# Changing a minibinder against a Pseudomonas 2OG-Fe(II) oxygenase

The target is a 2OG-Fe(II) oxygenase from Pseudomonas: MLIVDDFLPEFEVLREHAERAKFEDVVNDFDGVTYPLICRDIPGLIVESILNKLSNIVGSEILNPTMFMRRSPAGIHCPHQVHSDLSMGRKSLMLYLNHEKDCQGGTSFLSHRDTGISYNPGHPTFAALVVASQNDPDAWDIRDLAEMRPNRAVIFDAARLHRAEPVGGFGSTPQDTRVVLTCFFS

The starting minibinder has 67 residues: SIRRVDGDDDDDDPLDLMMADFERNPQVARAFLNFLLRHAPDDPELFEFFQDFFDRYGDRLEKVLFR

A model of the two together, with the target as the first chain:
Amino acid sequence: MLIVDDFLPEFEVLREHAERAKFEDVVNDFDGVTYPLICRDIPGLIVESILNKLSNIVGSEILNPTMFMRRSPAGIHCPHQVHSDLSMGRKSLMLYLNHEKDCQGGTSFLSHRDTGISYNPGHPTFAALVVASQNDPDAWDIRDLAEMRPNRAVIFDAARLHRAEPVGGFGSTPQDTRVVLTCFFS
Amino acid sequence: SIRRVDGDDDDDDPLDLMMADFERNPQVARAFLNFLLRHAPDDPELFEFFQDFFDRYGDRLEKVLFR
């Protein structure tokens, strides 16, 4: 994984937008799972700036990007704690939007204790094991932590098994609630 | 500033990333082998996966486990 500090020149504009934006729960009708507090409304000039920065870092054109923001206030229920992003693309971006005084946790990268996997191999047997264990903290060993900092980007392979930290979220207001911009891309 | 942390392969194949991780972490490689040996005999799809993985990576995996 790559850690990039001071990622976005327009960071303060993005953070102010995120504080005013509407976040909504998205319910998947097929499985009944609620994906909490998602916002896909990101200013077009900021989307362009993020994709240009990513392209310069990875050295190639960014293909098929999926970009959204997510909030995780204190007491949030997370139905899919440990996961990979392999169904969404080849690489993932996490950009932390919180003020320095509110930053805690970040993103942990894990290995499955019983099988030793740290990456989703794309095989159905291992995918089922990840789903079965994804919310059991005793099933996983933390291998690395990308600590949250304002305007820090974490770029990693989509197969890498990871979890948002802290799992229970934090904050209670638009200004202090855990907030991350995510981009899946190829 | 940009810093690389853990795994630096730009390869898109998850199996190559897994094998590189096993080379850095013999204890997780051992867990992986033990899992396959325990479960693959009774699971035809997992047995096929085990054969394919060992065909590709068997020499590297043996070096990790027996060095």

The binder's opening strand pairs with target residues M1 to D5, and an acidic loop follows. Three binder helices then cover the target's T115 to L129 stretch, with target R143 and D157 alongside.

Every structure here, and every gain, loss or tie, is a computed estimate rather than a measurement. Each mutant changes the binder and is compared with the baseline, the best design so far.

## D to N at position 6, P to K at 14, D to S at 21

Could these changes cost the binder some of its grip? Yes, the predicted grip loosens greatly. In the baseline, binder D6 and D21 form salt bridges with target R160 and R143, while binder P14 rests against target L86, P121 and A159. Removing both acids and putting lysine in a nonpolar patch could each hurt, but the mutant has no reliable pose to inspect.

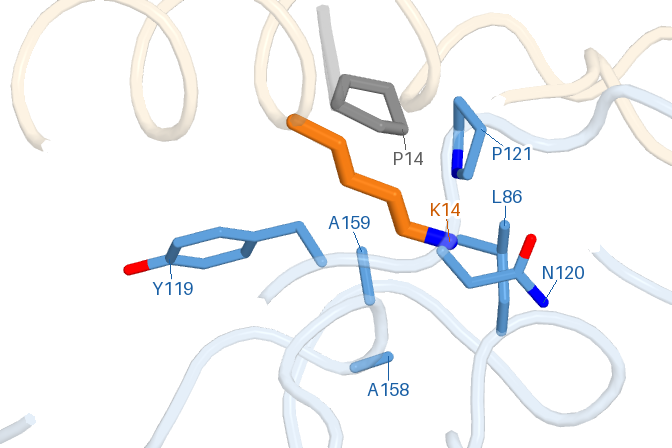
P to K at position 14, overlaid on the baseline pose, with the old side chain gray, the new one orange and target residues including L86, P121 and A159 blue. Dashes in these pictures mark polar contacts in a single prediction; the text counts only contacts that most of the models share.

## G to I at position 7, F to M at 32, L to I at 46

Is this mutant worth synthesizing for tighter binding? No, it is predicted to bind far worse. Binder G7 has no lasting contact, but binder F32 and L46 both lie against target F126. The mutant cannot be placed with confidence, so disturbed packing and a stiffer loop are only possible causes.

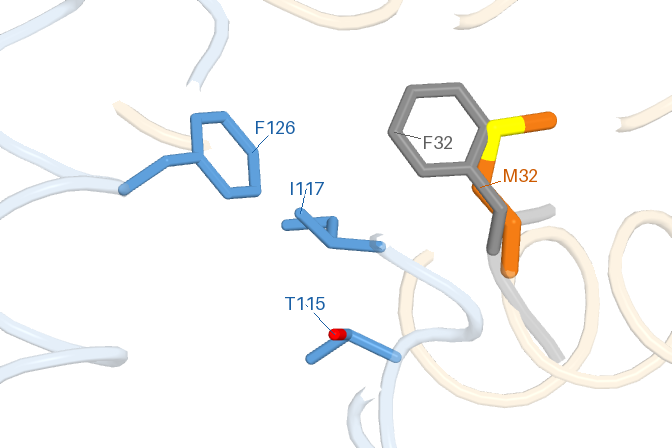
F to M at position 32, with target T115, I117 and F126.

## D to Y at position 21, L to H at 46

Might this pair make a weaker binder? Yes, a far weaker one is predicted, with no trustworthy pose. Tyrosine cannot reproduce binder D21's salt bridge to target R143, and histidine is more polar than the leucine beside target T125 and F126. Either could be responsible.

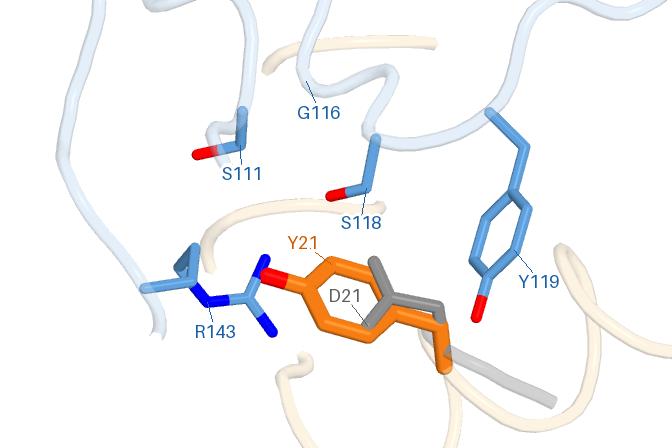
D to Y at position 21, overlaid on the baseline pose, with target S118, Y119 and R143.

## D to N at position 6, D to E at 12, E to I at 45

Could this combination loosen the grip? No, the modelled grip stays about as before. Binder N6 gives up the bridge to target R160 but hydrogen bonds to target D144, formerly an unfavorable neighbor of like charge. Binder E12 gains a backbone hydrogen bond with target R90, and position 45 still only grazes target H123. Gains and losses may cancel, and the baseline stands.

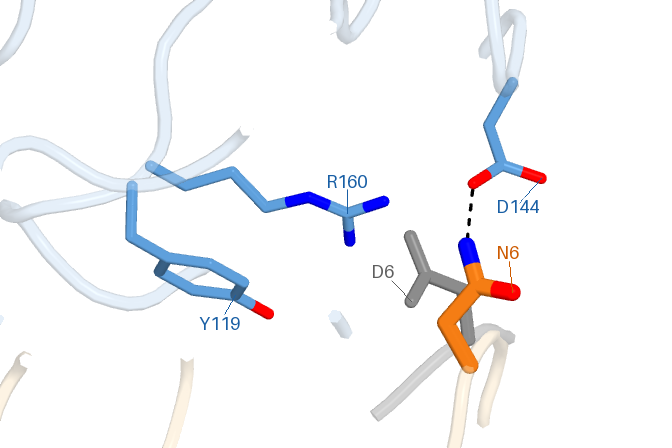
D to N at position 6, with target Y119, D144 and R160.

## R to Q at position 3

Is glutamine here worth making for tighter binding? Probably not, as predicted binding looks unchanged. It removes a positive charge near target R152 but loses packing against target I3. The backbone hydrogen bond to I3 survives, suggesting that strand pairing matters more than this side chain.

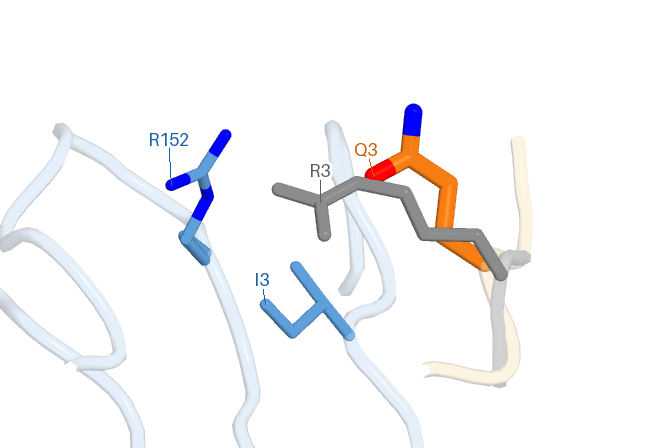
R to Q at position 3, with target I3 and R152.

## D to E at position 8, P to V at 14

Can you tell me whether these changes weaken the binder? In fact, it is predicted to be stronger, and this mutant becomes the baseline. Binder D8 has no steady partner, whereas the longer E8 hydrogen bonds to target Y119 and the backbone of target M1. Binder V14 keeps only target A159 among proline's contacts, and binder M18 gains packing against target Y119. The extra reach is a plausible cause, though the two changes are not separated.

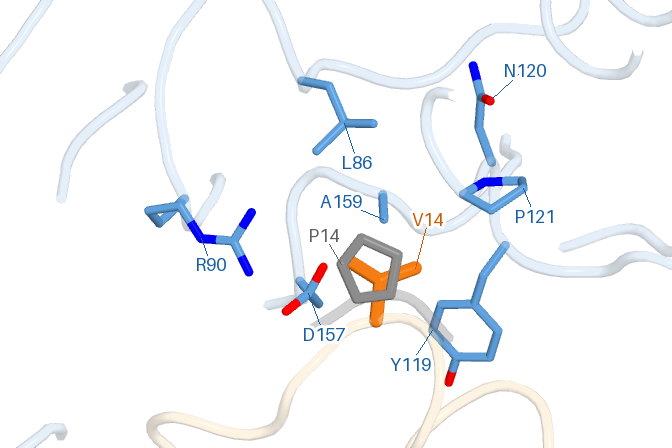
P to V at position 14, with target L86, P121 and A159.

## V to E at position 14, N to W at 25, A to E at 31

Could these three cost some grip? Yes, the computed loss is large, and no dependable pose emerges. An acid replaces the valine beside target A159, a bulky ring replaces the asparagine bonded to target R143, and another acid lands near target D114. Any of them might be a poor fit.

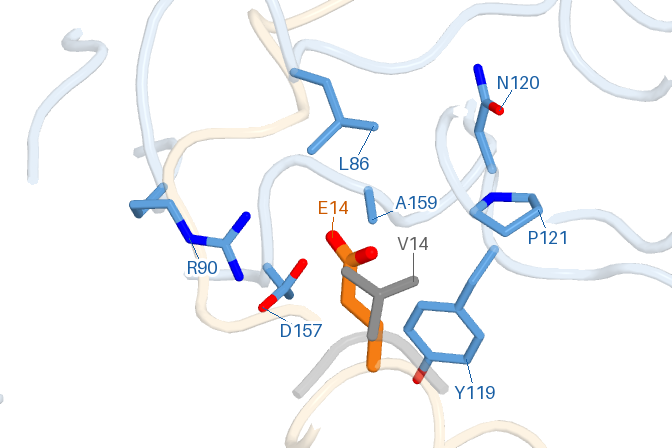
V to E at position 14, overlaid on the baseline pose, with target P121, D157 and A159.

## V to N at position 28

Is this asparagine mutant worth synthesizing? Likely so: predicted binding improves, and the change is carried forward. Valine only rests against target G116. Asparagine keeps that contact and adds hydrogen bonds to target S111, S118 and R143. A small amide that both donates and accepts hydrogen bonds appears to suit this polar corner.

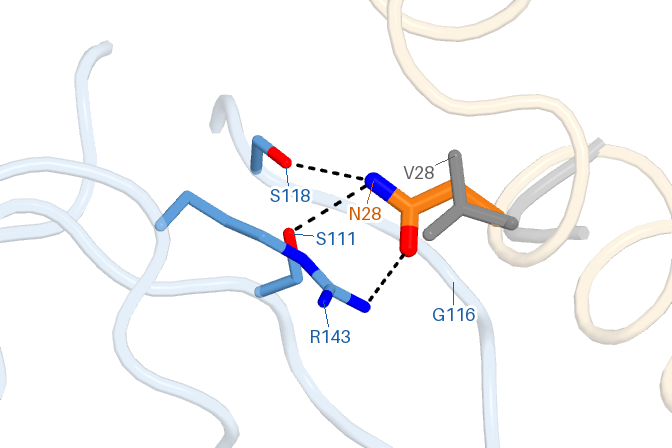
V to N at position 28, with target S111, G116, S118 and R143.

## V to E at position 14

Does this glutamate, on its own, make a weaker binder? Yes, far weaker in the prediction. Binder V14 now touches target P121 and A159, and glutamate keeps both while adding target L86. Meanwhile, binder E8 loses a hydrogen bond to the backbone of target D157. Placing a charge against a nonpolar patch probably costs more than the extra contact returns.

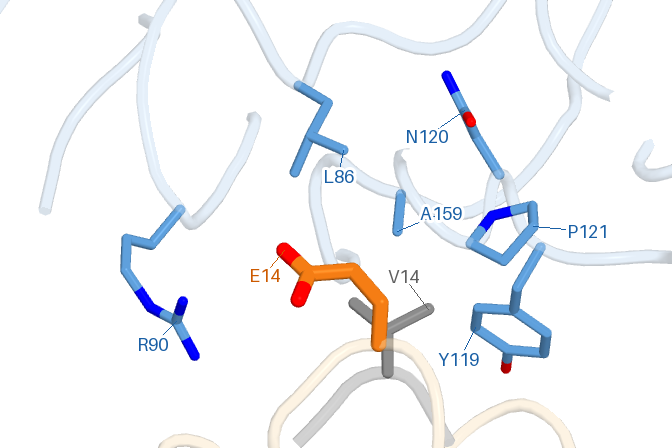
V to E at position 14, with target L86, P121 and A159.

## F to W at position 50

Could tryptophan here loosen the binder's hold? No, the predicted hold is much the same. Binder F50 only brushes target F126, and the larger ring finds no lasting contact, so there seems little to lose. The baseline keeps phenylalanine.

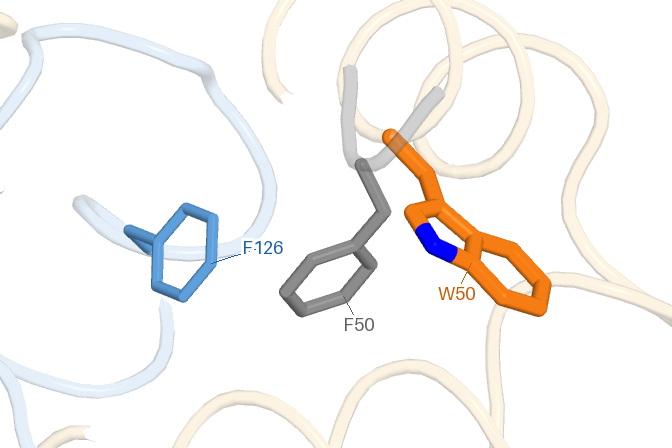
F to W at position 50, with target F126.

## D to E at position 6, Q to R at 27

Is this pair worth making if I want tighter binding? Probably not, since computed binding hardly moves. Binder E6 still bridges to target R160 and still sits near the like charge of target D144. Binder R27 loses glutamine's packing against target R143, while binder N25 picks up that contact. Binder N28 loses its bonds to target S118 and R143 without an evident net penalty.

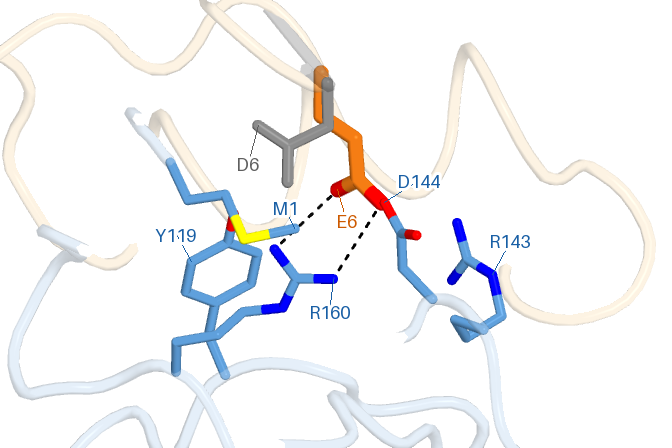
D to E at position 6, with target M1, D144 and R160.

## R to K at position 24, E to D at 45, F to R at 50

Might these changes weaken binding? No, the mutant is predicted to be about equivalent. Positions 24 and 50 give up only glancing contacts, and binder D45 preserves a backbone hydrogen bond with target H123. Binder N28 again loses its bonds to target S118 and R143, perhaps offset by a bond from binder N25 to that arginine.

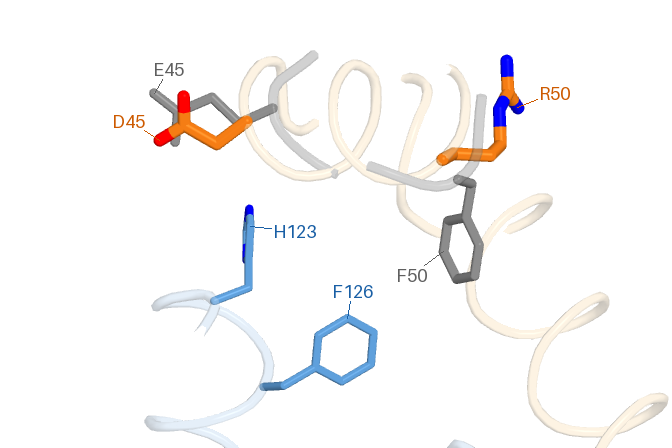
E to D at position 45 and F to R at position 50, with target H123 and F126.

## E to D at position 8, D to Q at 9, F to M at 32

Could this set cost the binder some grip? Yes, the predicted grip loosens. Binder D8 retains its contacts with target Y119 and R160 but bonds to the target backbone at M1 instead of D157. Binder Q9 stays marginal, and binder M32 keeps phenylalanine's contacts with target T115 and F126. Such similar contacts do not clearly explain the loss.

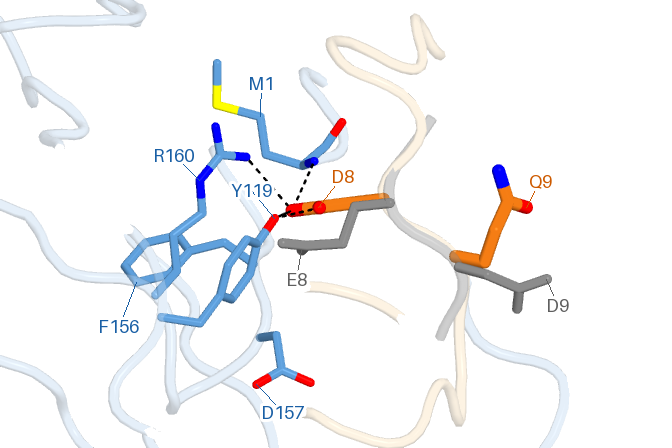
E to D at position 8 and D to Q at position 9, with target M1, Y119, D157 and R160.

## F to W at position 49

Is the larger ring worth synthesizing? Probably not, as modelled binding looks unchanged. Tryptophan covers target P121, H123 and F126, just as phenylalanine does, while binder E8 and E45 each lose a contact. Either aromatic seems acceptable, and the baseline stays.

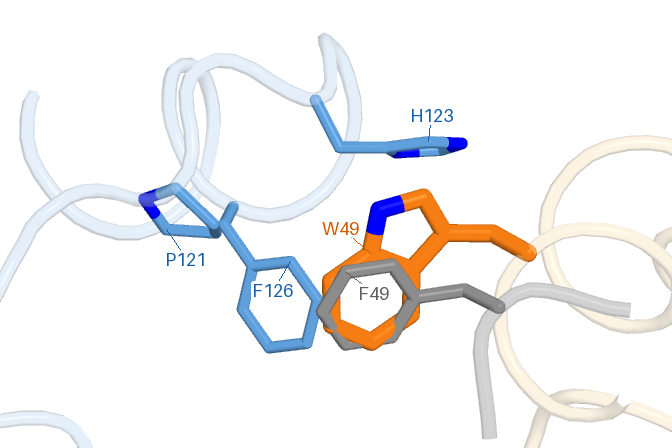
F to W at position 49, with target P121, H123 and F126.

## I to T at position 2, E to K at 8, R to M at 38

Would you expect a weaker binder from these changes? Yes, the predicted weakening is large. Binder T2 loses isoleucine's packing against target V4 and I57. Binder K8 loses all of glutamate's links to target Y119, D157 and R160, plausibly because that arginine repels lysine. Position 38 has no stable contact either way, so the other two changes are the likelier causes.

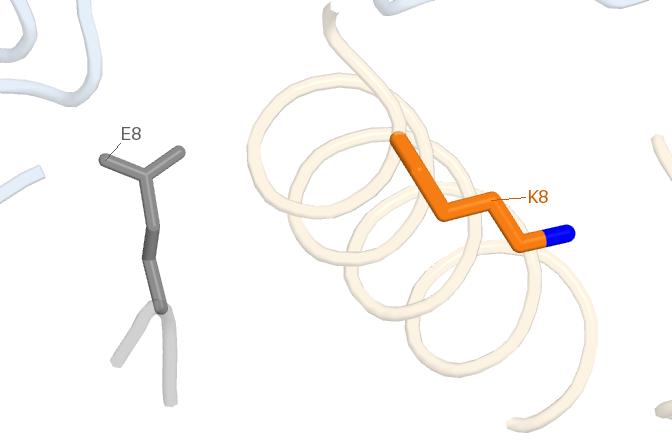
E to K at position 8, with the old binder overlaid on the new pose and no target residue near enough to draw.

## D to G at position 6

Could removing this side chain cost some grip? No, the computed grip holds about steady. Binder D6's links to target M1 and R160 disappear, as do binder E8's bonds to target D157 and R160. Relief of repulsion from target D144 may compensate, along with a new backbone hydrogen bond between binder D12 and target R90. The baseline keeps aspartate.

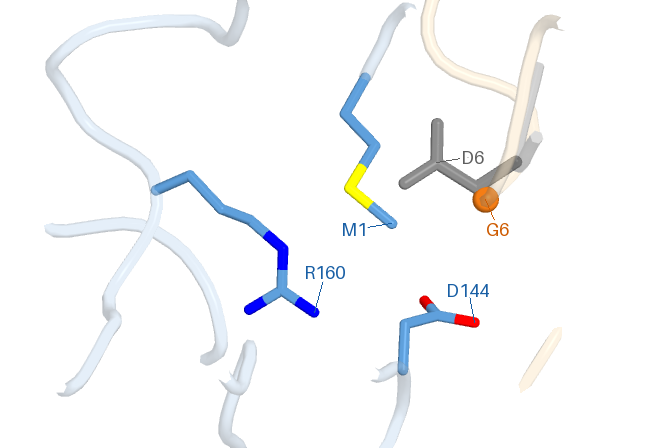
D to G at position 6, with target M1, D144 and R160.

## D to L at position 10, Q to E at 27, F to Y at 50

Is this mutant worth synthesizing for tighter binding? Likely yes: it is predicted to bind better and becomes the baseline. Binder L10 trades a salt bridge with target K91 for hydrophobic contact with target L2 and F156. Binder E27 adds a salt bridge to its packing against target R143, and binder Y50 settles against target F126. Elsewhere, binder E8 gains packing and binder R38 bonds to the backbone of target D114. Covering nonpolar surface and pairing charges may both help, but no single change can take the credit.

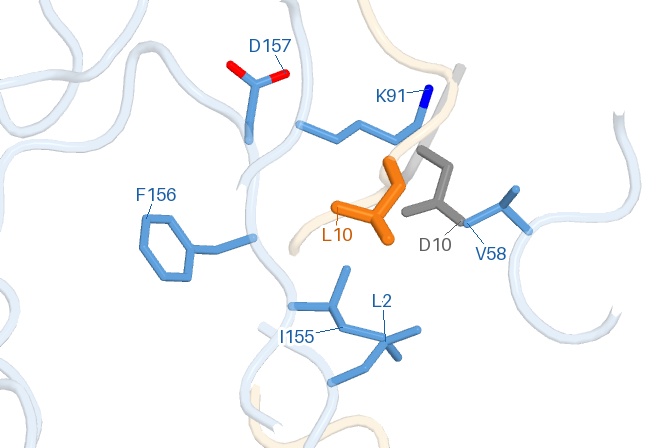
D to L at position 10, with target L2, K91 and F156.

## N to L at position 25

Might leucine here make a weaker binder? No, just a comparable one in the prediction. It lies against target R143, which asparagine only skims, but binder E27 loses its own packing there. One contact apparently replaces another, and the change is not kept.

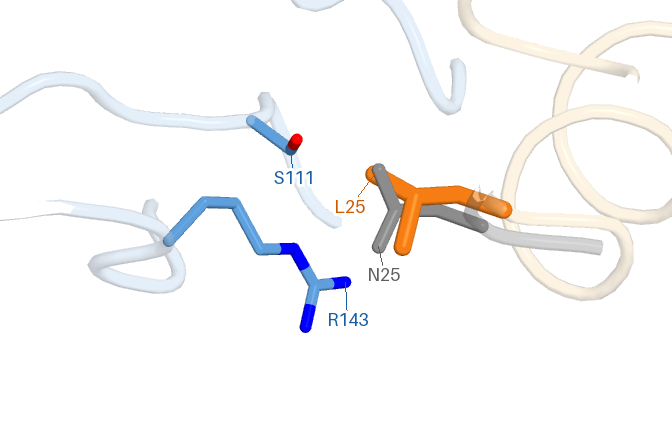
N to L at position 25, with target S111 and R143.

## Which design comes out best?

The best design combines D to E at position 8, D to L at 10, P to V at 14, Q to E at 27, V to N at 28 and F to Y at 50. It is predicted to bind far better than the start, with a confidently modelled interface.

Its sequence is: SIRRVDGEDLDDDVLDLMMADFERNPENARAFLNFLLRHAPDDPELFEFYQDFFDRYGDRLEKVLFR

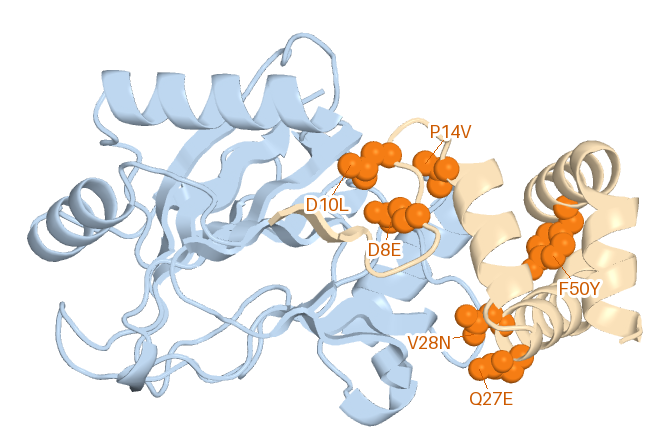
The final complex, with the target pale blue, the binder pale orange and side chains that differ from the start as orange spheres.

## What does this target want from a binder?

The predictions favor a binder strand paired with target M1 to D5, with a hydrophobic residue at position 2 against target V4 and I57. In the following loop, the best design has glutamate at 8, reaching target Y119, D157 and R160, and leucine at 10, covering target L2 and F156. Both draw their support from combined changes. Position 14 appears to need a compact nonpolar residue such as valine.

Around target S111, S118 and R143, the predictions favor polar partners. Asparagine at 28 is the one gain shown in isolation, and it is accompanied by acids at 21 and 27. Around target F126, they favor keeping the hydrophobic cluster of binder F32, F35, L46, F49 and Y50.

Binder positions 3, 6, 24, 25 and 45 tolerate some changes with little predicted effect, and tryptophan at 49 or 50 adds nothing. The clearest thing to avoid is glutamate at 14. Combined changes also argue, less directly, against lysine at 8 or 14, threonine at 2, and replacing binder D21, F32 or L46.